A phenylalanine on a helix, with methionines and a valine close by, is the landmark of this site on the complementary adaptation response regulator homolog from Cyanobacteriota.

Target sequence: MEKQSCNPADLMDQATETRQPNACGHETRPRTILIIDDEEAIQMVIRFGLQMTASWTVLTADSGLTGVQIAQAEQPDAILLDYMMPKMDGMATLKALQSCSETNRIPVIFLTAKVQSLEEQLQTLGISGVITKPFNALDLSKQIAKILEWIE

Starting minibinder, 82 residues: QRRERLRRLTREERREIMEILKEIDRAMKGGDLGEAERLAARLKRFLEKYKDSPNEPMQFYLSAIRSFLEEIEEMIEEAKEQ

Folding the sequences together gives this model.
């Protein structure tokens, strides 16, 4: 963490001093994704894939309770929620997120081992989509963006 | 003749997998591709013990990790060839 060896004397940077919110008009703002999954190894795999392919910020929670608390505090742009967790199942976690005005508008995507009935219940459950396990970590950002209709 | 018992990951083995993944992440971020490659290969060999397990939830878990390790190895190989 020590230090970027960035040379602040680069006049090209200063000559185009940018107060603009972003240098690219087609890019969306950086995204923050919260992963609620009790398998820490899976959390790490997802974090790596999202950071490498989309430069998104990834938050992790190993339980539904912790996930709701982080969602309230950090206001992620989307939540990947494991449908089956030992301490607080995915449905209970979803209901907790939906009952809080601070988190009820955050899109939720279920991460599950494959349940076609969940895809039929998207609107009834109020979730944005489903991603099945196993998944390819480097494809996740595209899948999320497609489900949520994010650019890129 | 002893039949190979069905294997399931213990909590300690799951923790070990997670620690190796953390080490791979640190090595990749630090630019130590040789260490990342060694760690990935080590974890792949560890996981081979379970490739024939009939436990579907465990196989989904292991398959995701194997796919990730192959992706890491491909990234490292491409970096070496450039």
């Amino acid at each position: 963490m020590e230090k970027q060896s960035c040379n602040p004397a680069d006049l090209m940077d200063q000559a185009t001093e940018t107060r603009q919110p972003n240098a690219c008009g087609h890019e969306t703002r950086p995204r923050t994704i919260l992963i609620i999954d009790d398998e820490e190894a899976i959390q790490m795999v997802i974090r790596f894939g999202l950071q490498m392919t989309a430069s998104w910020t990834v938050l992790t929670a190993d339980s539904g309770l912790t996930g709701v608390q982080i969602a309230q505090a950090e206001q992620p742009d989307a939540i990947l929620l494991d449908y089956m967790m030992p301490k607080m199942d995915g449905m209970a976690t979803l209901k907790a997120l939906q009952s809080c005005s601070e988190t009820n508008r955050i899109p939720v995507i279920f991460l599950t081992a494959k349940v076609q009935s969940l895809e039929e219940q998207l609107q009834t459950l109020g979730i944005s989509g489903v991603i099945t396990k196993p998944f390819n970590a480097l494809d996740l950002s595209k899948q999320i963006a497609k489900i949520l209709e994010w650019i890129e | 003749q002893r039949r190979e018992r069905l294997r399931r990951l213990t909590r300690e083995e799951r923790r070990e997998i997670m620690e190796i993944l953390k080490e791979i992440d640190r090595a990749m971020k630090g630019g130590d591709l040789g260490e990342a490659e060694r760690l990935a290969a080590r974890l792949k060999r560890f996981l081979e013990k379970y490739k024939d397990s009939p436990n579907e939830p465990m196989q989904f878990y292991l398959s995701a990790i194997r796919s990730f390790l192959e992706e890491i190895e491909e990234m490292i190989e491409e970096a070496k060839e450039q």

That phenylalanine is target F48, and binder M28, F68, I72 and M75 gather around it. Elsewhere, binder helix 2 runs along target E39, E40, A41 and M44, while binder helix 4 reaches target I42, V45, A113, P134 and L138. All structures and outcomes here are computed, and none has been checked by experiment.

Each candidate makes binder mutations in the parent sequence, the best design so far, and is compared with it.

What does L21→F/Y61→H do to the starting design?

Result: The candidate ranks lower. In the parent sequence, L21 rests on target A41 and M44, and Y61 on target E39, A41 and I42. The mutant cannot be placed reliably, so its new contacts are unknown.

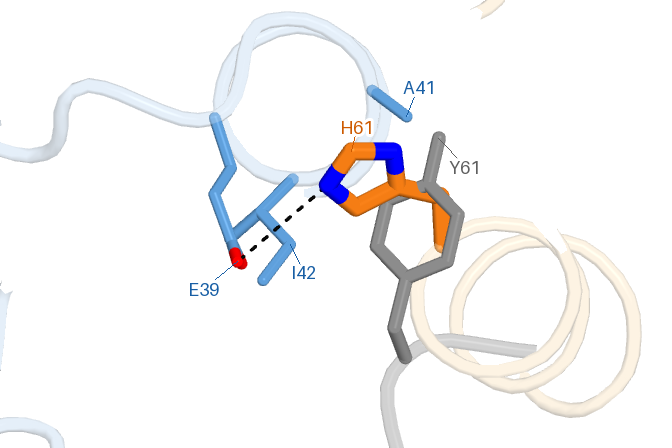
Y61→H beside target E39, A41 and I42, with the old side chain gray, the new one orange and target residues blue. In every panel, a dashed line is a polar contact in that particular model; a bond that most other predictions lack is treated as absent in the text.

How does M18→V/E71→Q fare?

Result: It is predicted to be strongly beneficial and becomes the parent sequence. V18 keeps the methionine's contacts with target E40 and A41. Where E71 only leaned on target L138, Q71 also meets target N136, hydrogen bonding to it and to the backbone of A137 and L138. An amide can both donate and accept hydrogen bonds, which may explain the gain, although neither mutation is tested alone. Binder D25 loses its contact with target M44.

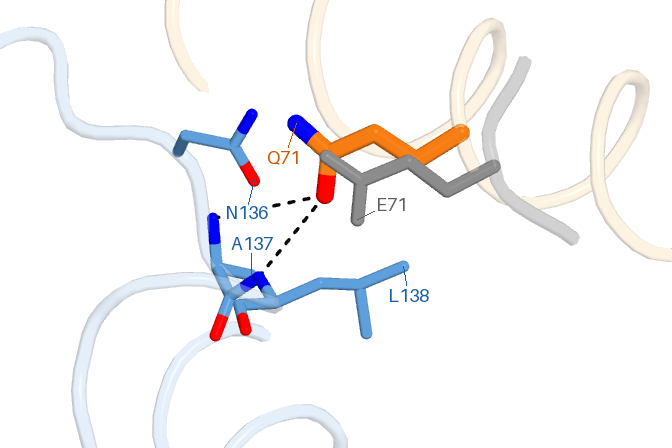
E71→Q beside target N136, A137 and L138.

What follows from R14→K/K29→F?

Result: This pair ranks higher and is carried forward. K14 preserves the salt bridge to target E39. Position 29 trades a hydrogen bond to target Q51 for contact with target F48 and M52, and covering that hydrophobic patch with a ring is a plausible source of the improvement.

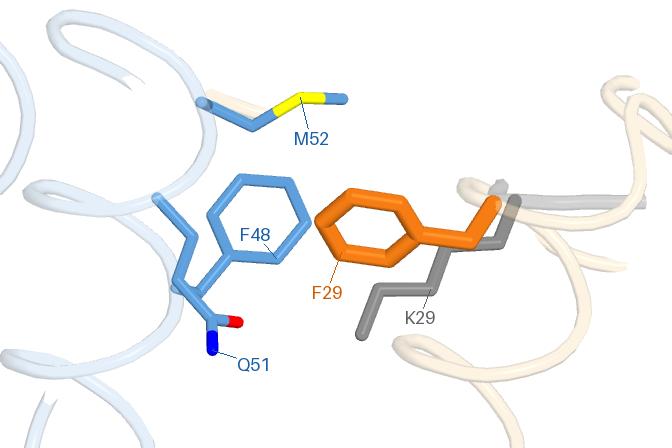
K29→F with target F48, Q51 and M52.

Where does K14→T/F60→E rank?

Result: Lower than the parent sequence. T14 loses the salt bridge to target E39, and E60 only grazes target A113, where F60 sat snugly. Threonine is short and uncharged, and glutamate probably suits the nonpolar spot poorly. Binder S63 and M75 also lose target P134 and F48, respectively.

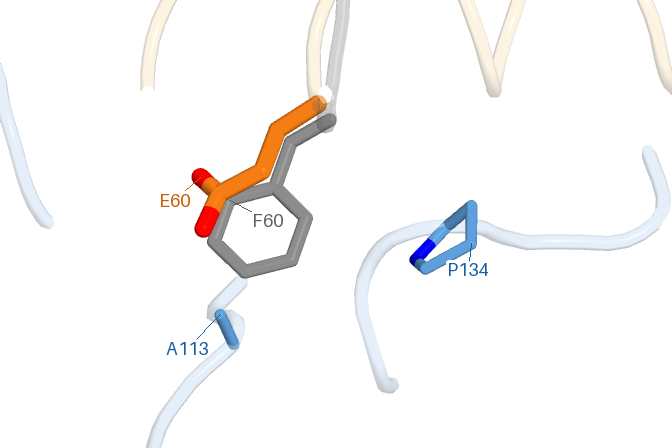
F60→E near target A113 and P134.

What is the effect of M28→I/I72→V?

Result: The pair is predicted to be deleterious. Both positions still touch target F48, but I28 lacks the methionine's contact with target M52, and binder M75 leaves target L138. Binder I65 gains target A41, yet the shorter side chains may cover the F48 patch less fully.

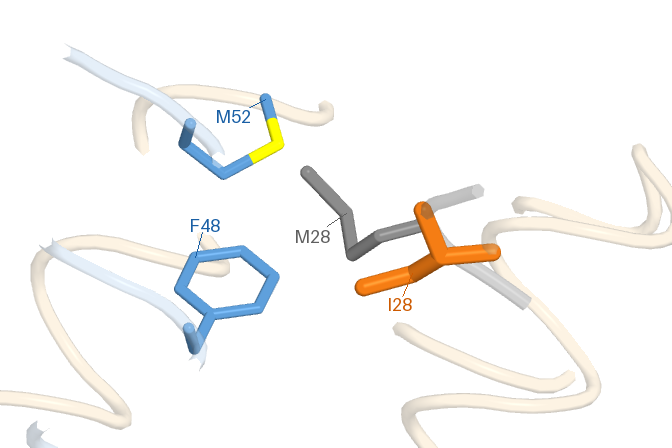
M28→I next to target F48 and M52.

How does K14→R/F68→M compare?

Result: It ranks far lower. R14 makes no lasting contact, although arginine bridged to target E39 in the starting design, so arginine itself is a doubtful culprit. M68 retains target V45 and F48, but binder F29, F60 and Y61 lose target M52, A113 and E39, respectively, as other contacts form. Removing the ring may reseat the binder.

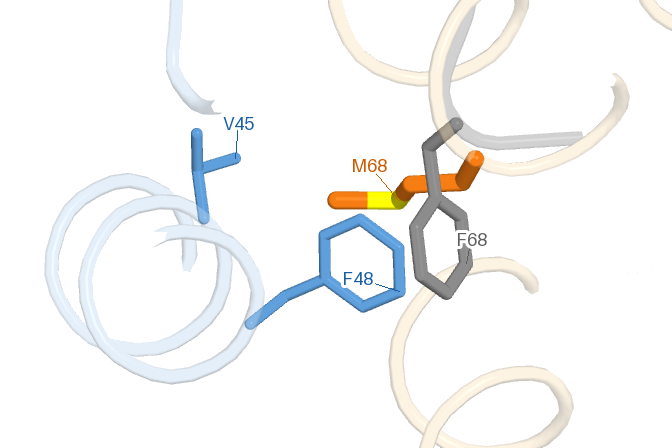
F68→M with target V45 and F48, the old binder superimposed on the new pose.

What happens with F68→L/Q71→A?

Result: A strongly deleterious effect is predicted. L68 keeps target V45 and F48 and adds A137, while A71 keeps target L138 but gives up N136. Binder F29 and M75 both come away from target F48, and F29 from target M52 too. A mutated residue can thus keep its partners while the surrounding cluster loosens.

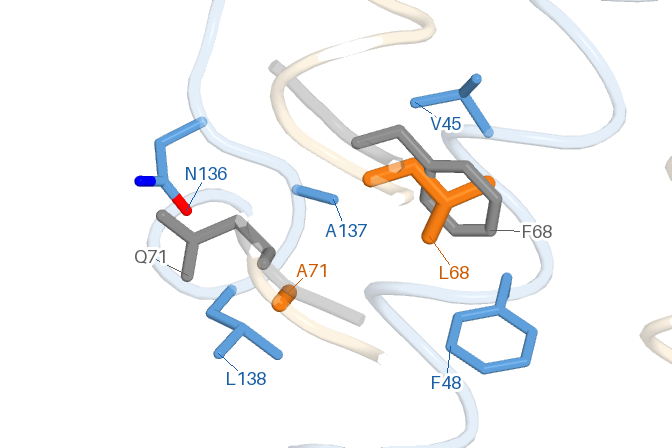
F68→L/Q71→A among target V45, F48, N136, A137 and L138.

What does Y61→E/A64→Y bring?

Result: The candidate ranks far lower, with no dependable binding geometry. Glutamate replaces a ring lying against target E39, A41 and I42, and may be repelled by E39. Tyrosine may overfill the space where A64 brushes target I42, V45 and P134.

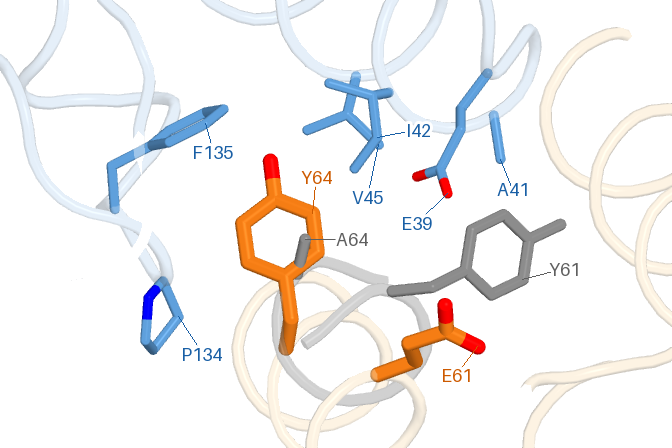
Y61→E/A64→Y with target E39, A41, I42, V45 and P134.

How does A64→F/F68→D turn out?

Result: It is predicted to be highly deleterious, and the modelled complex is uncertain. Aspartate would bury a charge where F68 meets target V45 and F48, while a ring at 64 could crowd target I42 and P134. Either might be responsible.

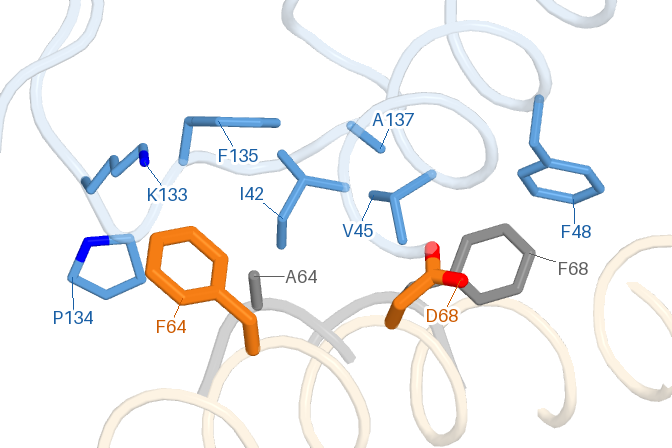
A64→F/F68→D amid target I42, V45, F48 and P134.

What comes of F29→M/I72→H?

Result: This candidate ranks much lower and cannot be docked with confidence. Both original residues contact target F48, with F29 also on target M52. A flexible chain and a more polar ring may be poor cover for that patch.

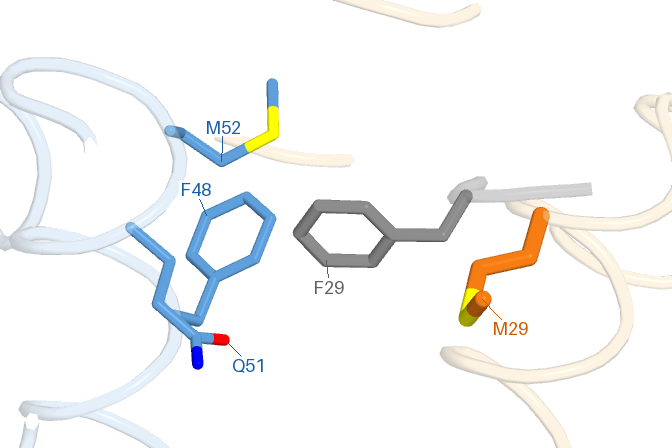
F29→M beside target F48, Q51 and M52.

Where does F60→M/Y61→Q stand?

Result: It ranks far below the parent sequence. M60 still meets target A113, and Q61 holds target E39 and I42 but loses A41. Farther along, binder F29 loses target F48 and M52, and binder M75 also loses F48, suggesting that the rings at one end help position the other end.

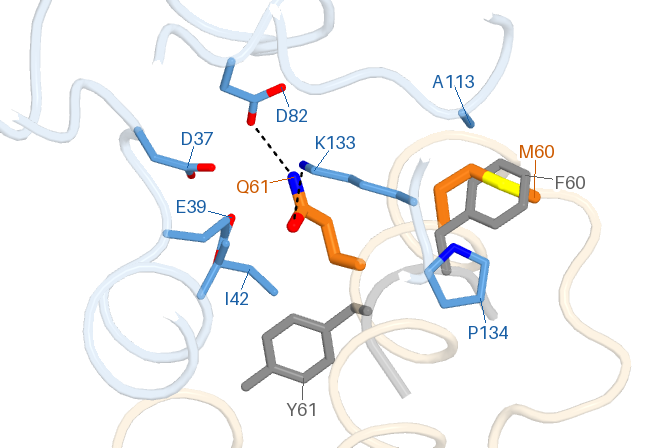
F60→M/Y61→Q with target E39, I42, A113, K133 and P134.

What is predicted for K14→Y/Y61→F?

Result: The pair is predicted to be strongly deleterious, leaving no trustworthy pose. It removes both the charge that pairs with target E39 and the hydroxyl of the ring beside that glutamate. Their separate costs are unknown.

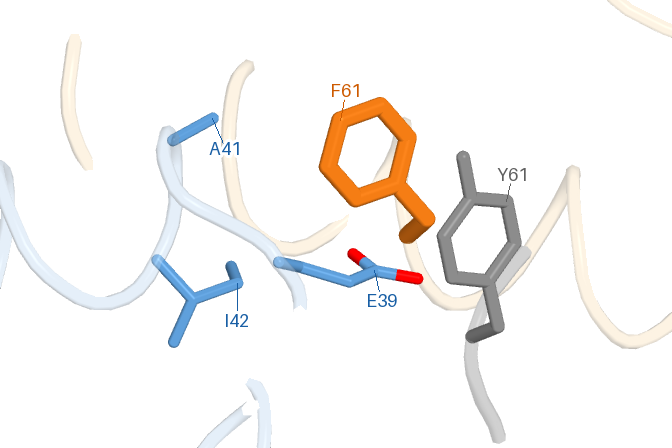
Y61→F near target E39, A41 and I42.

How does the binder respond to I65→W/Q71→W?

Result: It ranks far lower, and its placement is unresolved. I65 only skims target A41, whereas Q71 sits against target N136 and L138. Tryptophan may be too bulky at either position, and at 71 it also removes the amide.

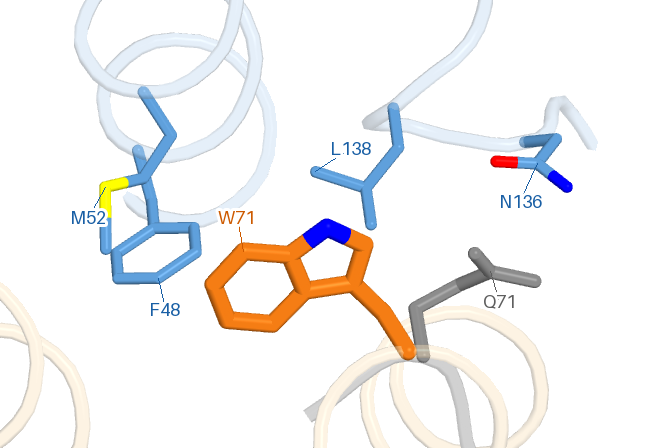
Q71→W with target F48, M52, N136 and L138, the variant overlaid on the earlier design's pose.

What about Y61→V/S67→D?

Result: The prediction is strongly deleterious, without a reliable structure to explain it. Valine probably cannot span target E39, A41 and I42 as tyrosine does, and aspartate adds charge where S67 lightly touches target F135 and N136.

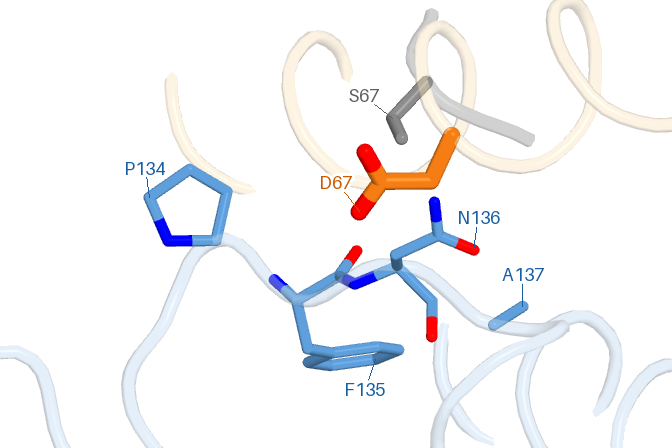
S67→D with target P134, F135, N136 and A137, the variant overlaid on the earlier design's pose.

How does F29→H/I65→V perform?

Result: It ranks lower. V65, like I65, hardly reaches target A41. H29 makes no stable contact where F29 covered target F48 and M52, and binder M75 loses target M52 as well. This fits a preference for a hydrophobic ring at 29.

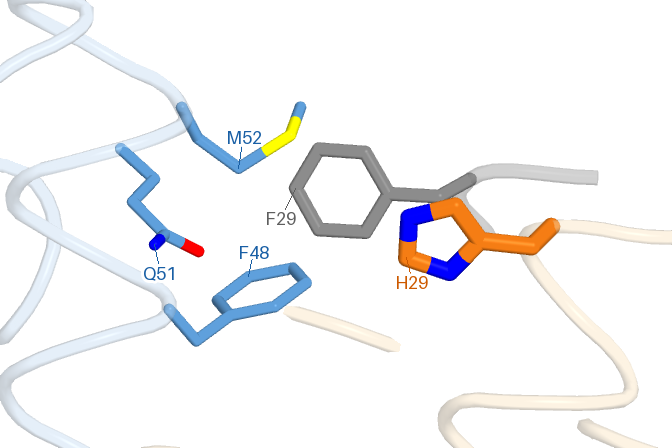
F29→H near target F48, Q51 and M52.

What does V18→N/L21→V change?

Result: The candidate is predicted to be deleterious. V18 lay against target E40 and A41, whereas N18 hydrogen bonds to E40 and the A41 backbone and touches target M44. V21 keeps target M44 but loses A41. The new hydrogen bonds apparently do not repay the lost nonpolar packing.

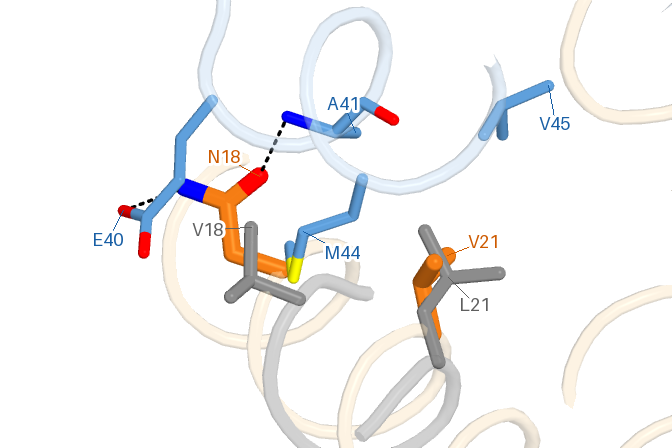
V18→N/L21→V along target E40, A41, M44 and V45.

Where does L21→M/Y61→I land?

Result: It ranks much lower, with no well-defined complex. L21 and Y61 both lie on target A41, and replacing them may spoil the fit around that small residue even though both substitutes are hydrophobic.

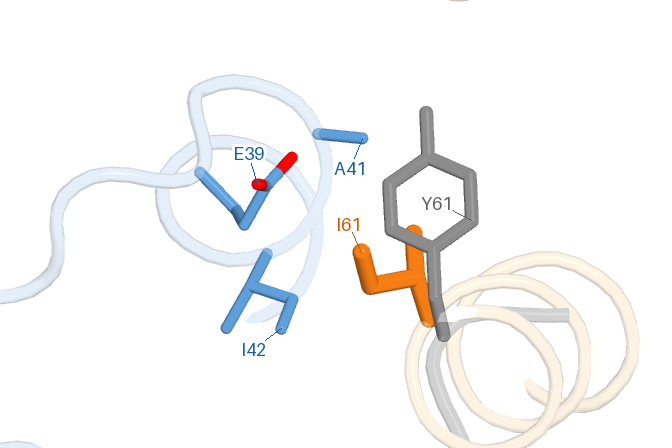
Y61→I beside target E39, A41 and I42.

What is the outcome of K22→R/A64→I?

Result: The pair is predicted to be beneficial and joins the parent sequence. R22 maintains the salt bridge to target E40 and the contact with target M44. Where alanine scarcely reached the target, I64 nestles against its I42, K133 and P134, plausibly filling a gap, though the arginine may contribute too. Binder F29 gains target Q51 and binder F60 gains target K133, while binder S63 loses target P134.

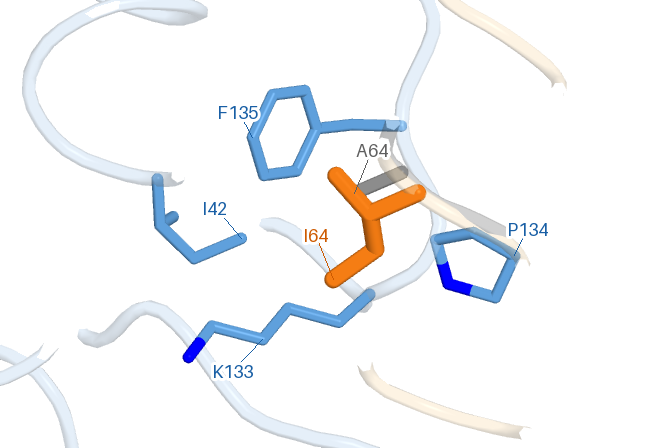
A64→I among target I42, K133, P134 and F135.

How does F29→W/F68→Y rank?

Result: Far lower. W29 retains target Q51 but loses F48 and M52, and Y68 retains target V45 and F48 but loses A137. Binder S63 regains target P134. Being aromatic seems insufficient here, as the larger ring, the added hydroxyl or both may disturb the fit.

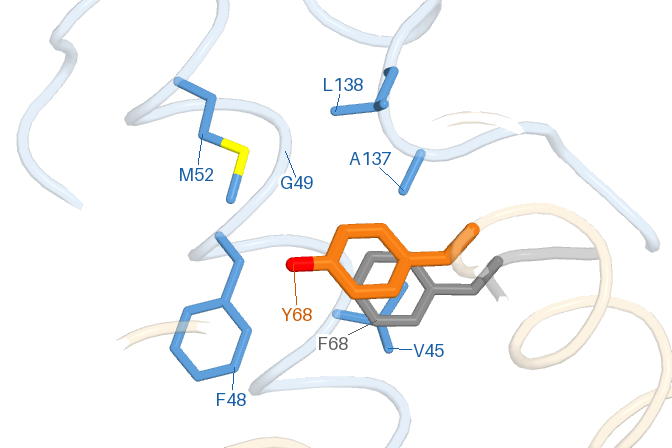
F68→Y with target V45, F48, M52, A137 and L138.

The best design overall carries R14→K/M18→V/K22→R/K29→F/A64→I/E71→Q. It ranks far higher than the start, and its interface is predicted with confidence.

Final sequence: QRRERLRRLTREEKREIVEILREIDRAMFGGDLGEAERLAARLKRFLEKYKDSPNEPMQFYLSIIRSFLEQIEEMIEEAKEQ

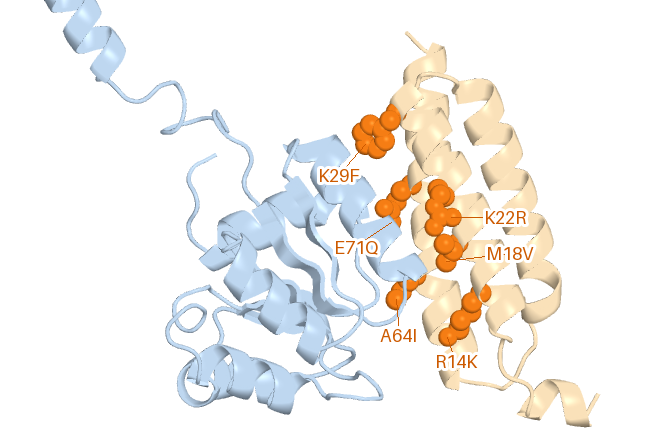
The final complex, with the target pale blue, the binder pale orange and side chains that differ from the start as orange spheres.

Against this target, the predictions favor a closely fitted hydrophobic cover over target F48 and its neighbors, supplied by binder M28, F29, F68, I72 and M75, with phenylalanine preferred at 29 and 68. They also favor binder Y61 across target E39, A41 and I42, binder F60 by target A113, a medium-sized branched side chain at 64 between target I42 and P134, and nonpolar binder V18 and L21 on target A41 and M44. Around this core, binder K14, R22 and D25 pair with the opposite charges of target E39, E40 and R47, and the amide of binder Q71 meets target N136 and the A137 backbone.

Because mutations come in pairs, preferences at single positions remain inferences. With that caution, the predictions favor keeping Y61 and F68, and avoiding shorter or more polar side chains around target F48, acidic residues at binder 60, 61 and 68, and large rings at binder 64, 65 and 71.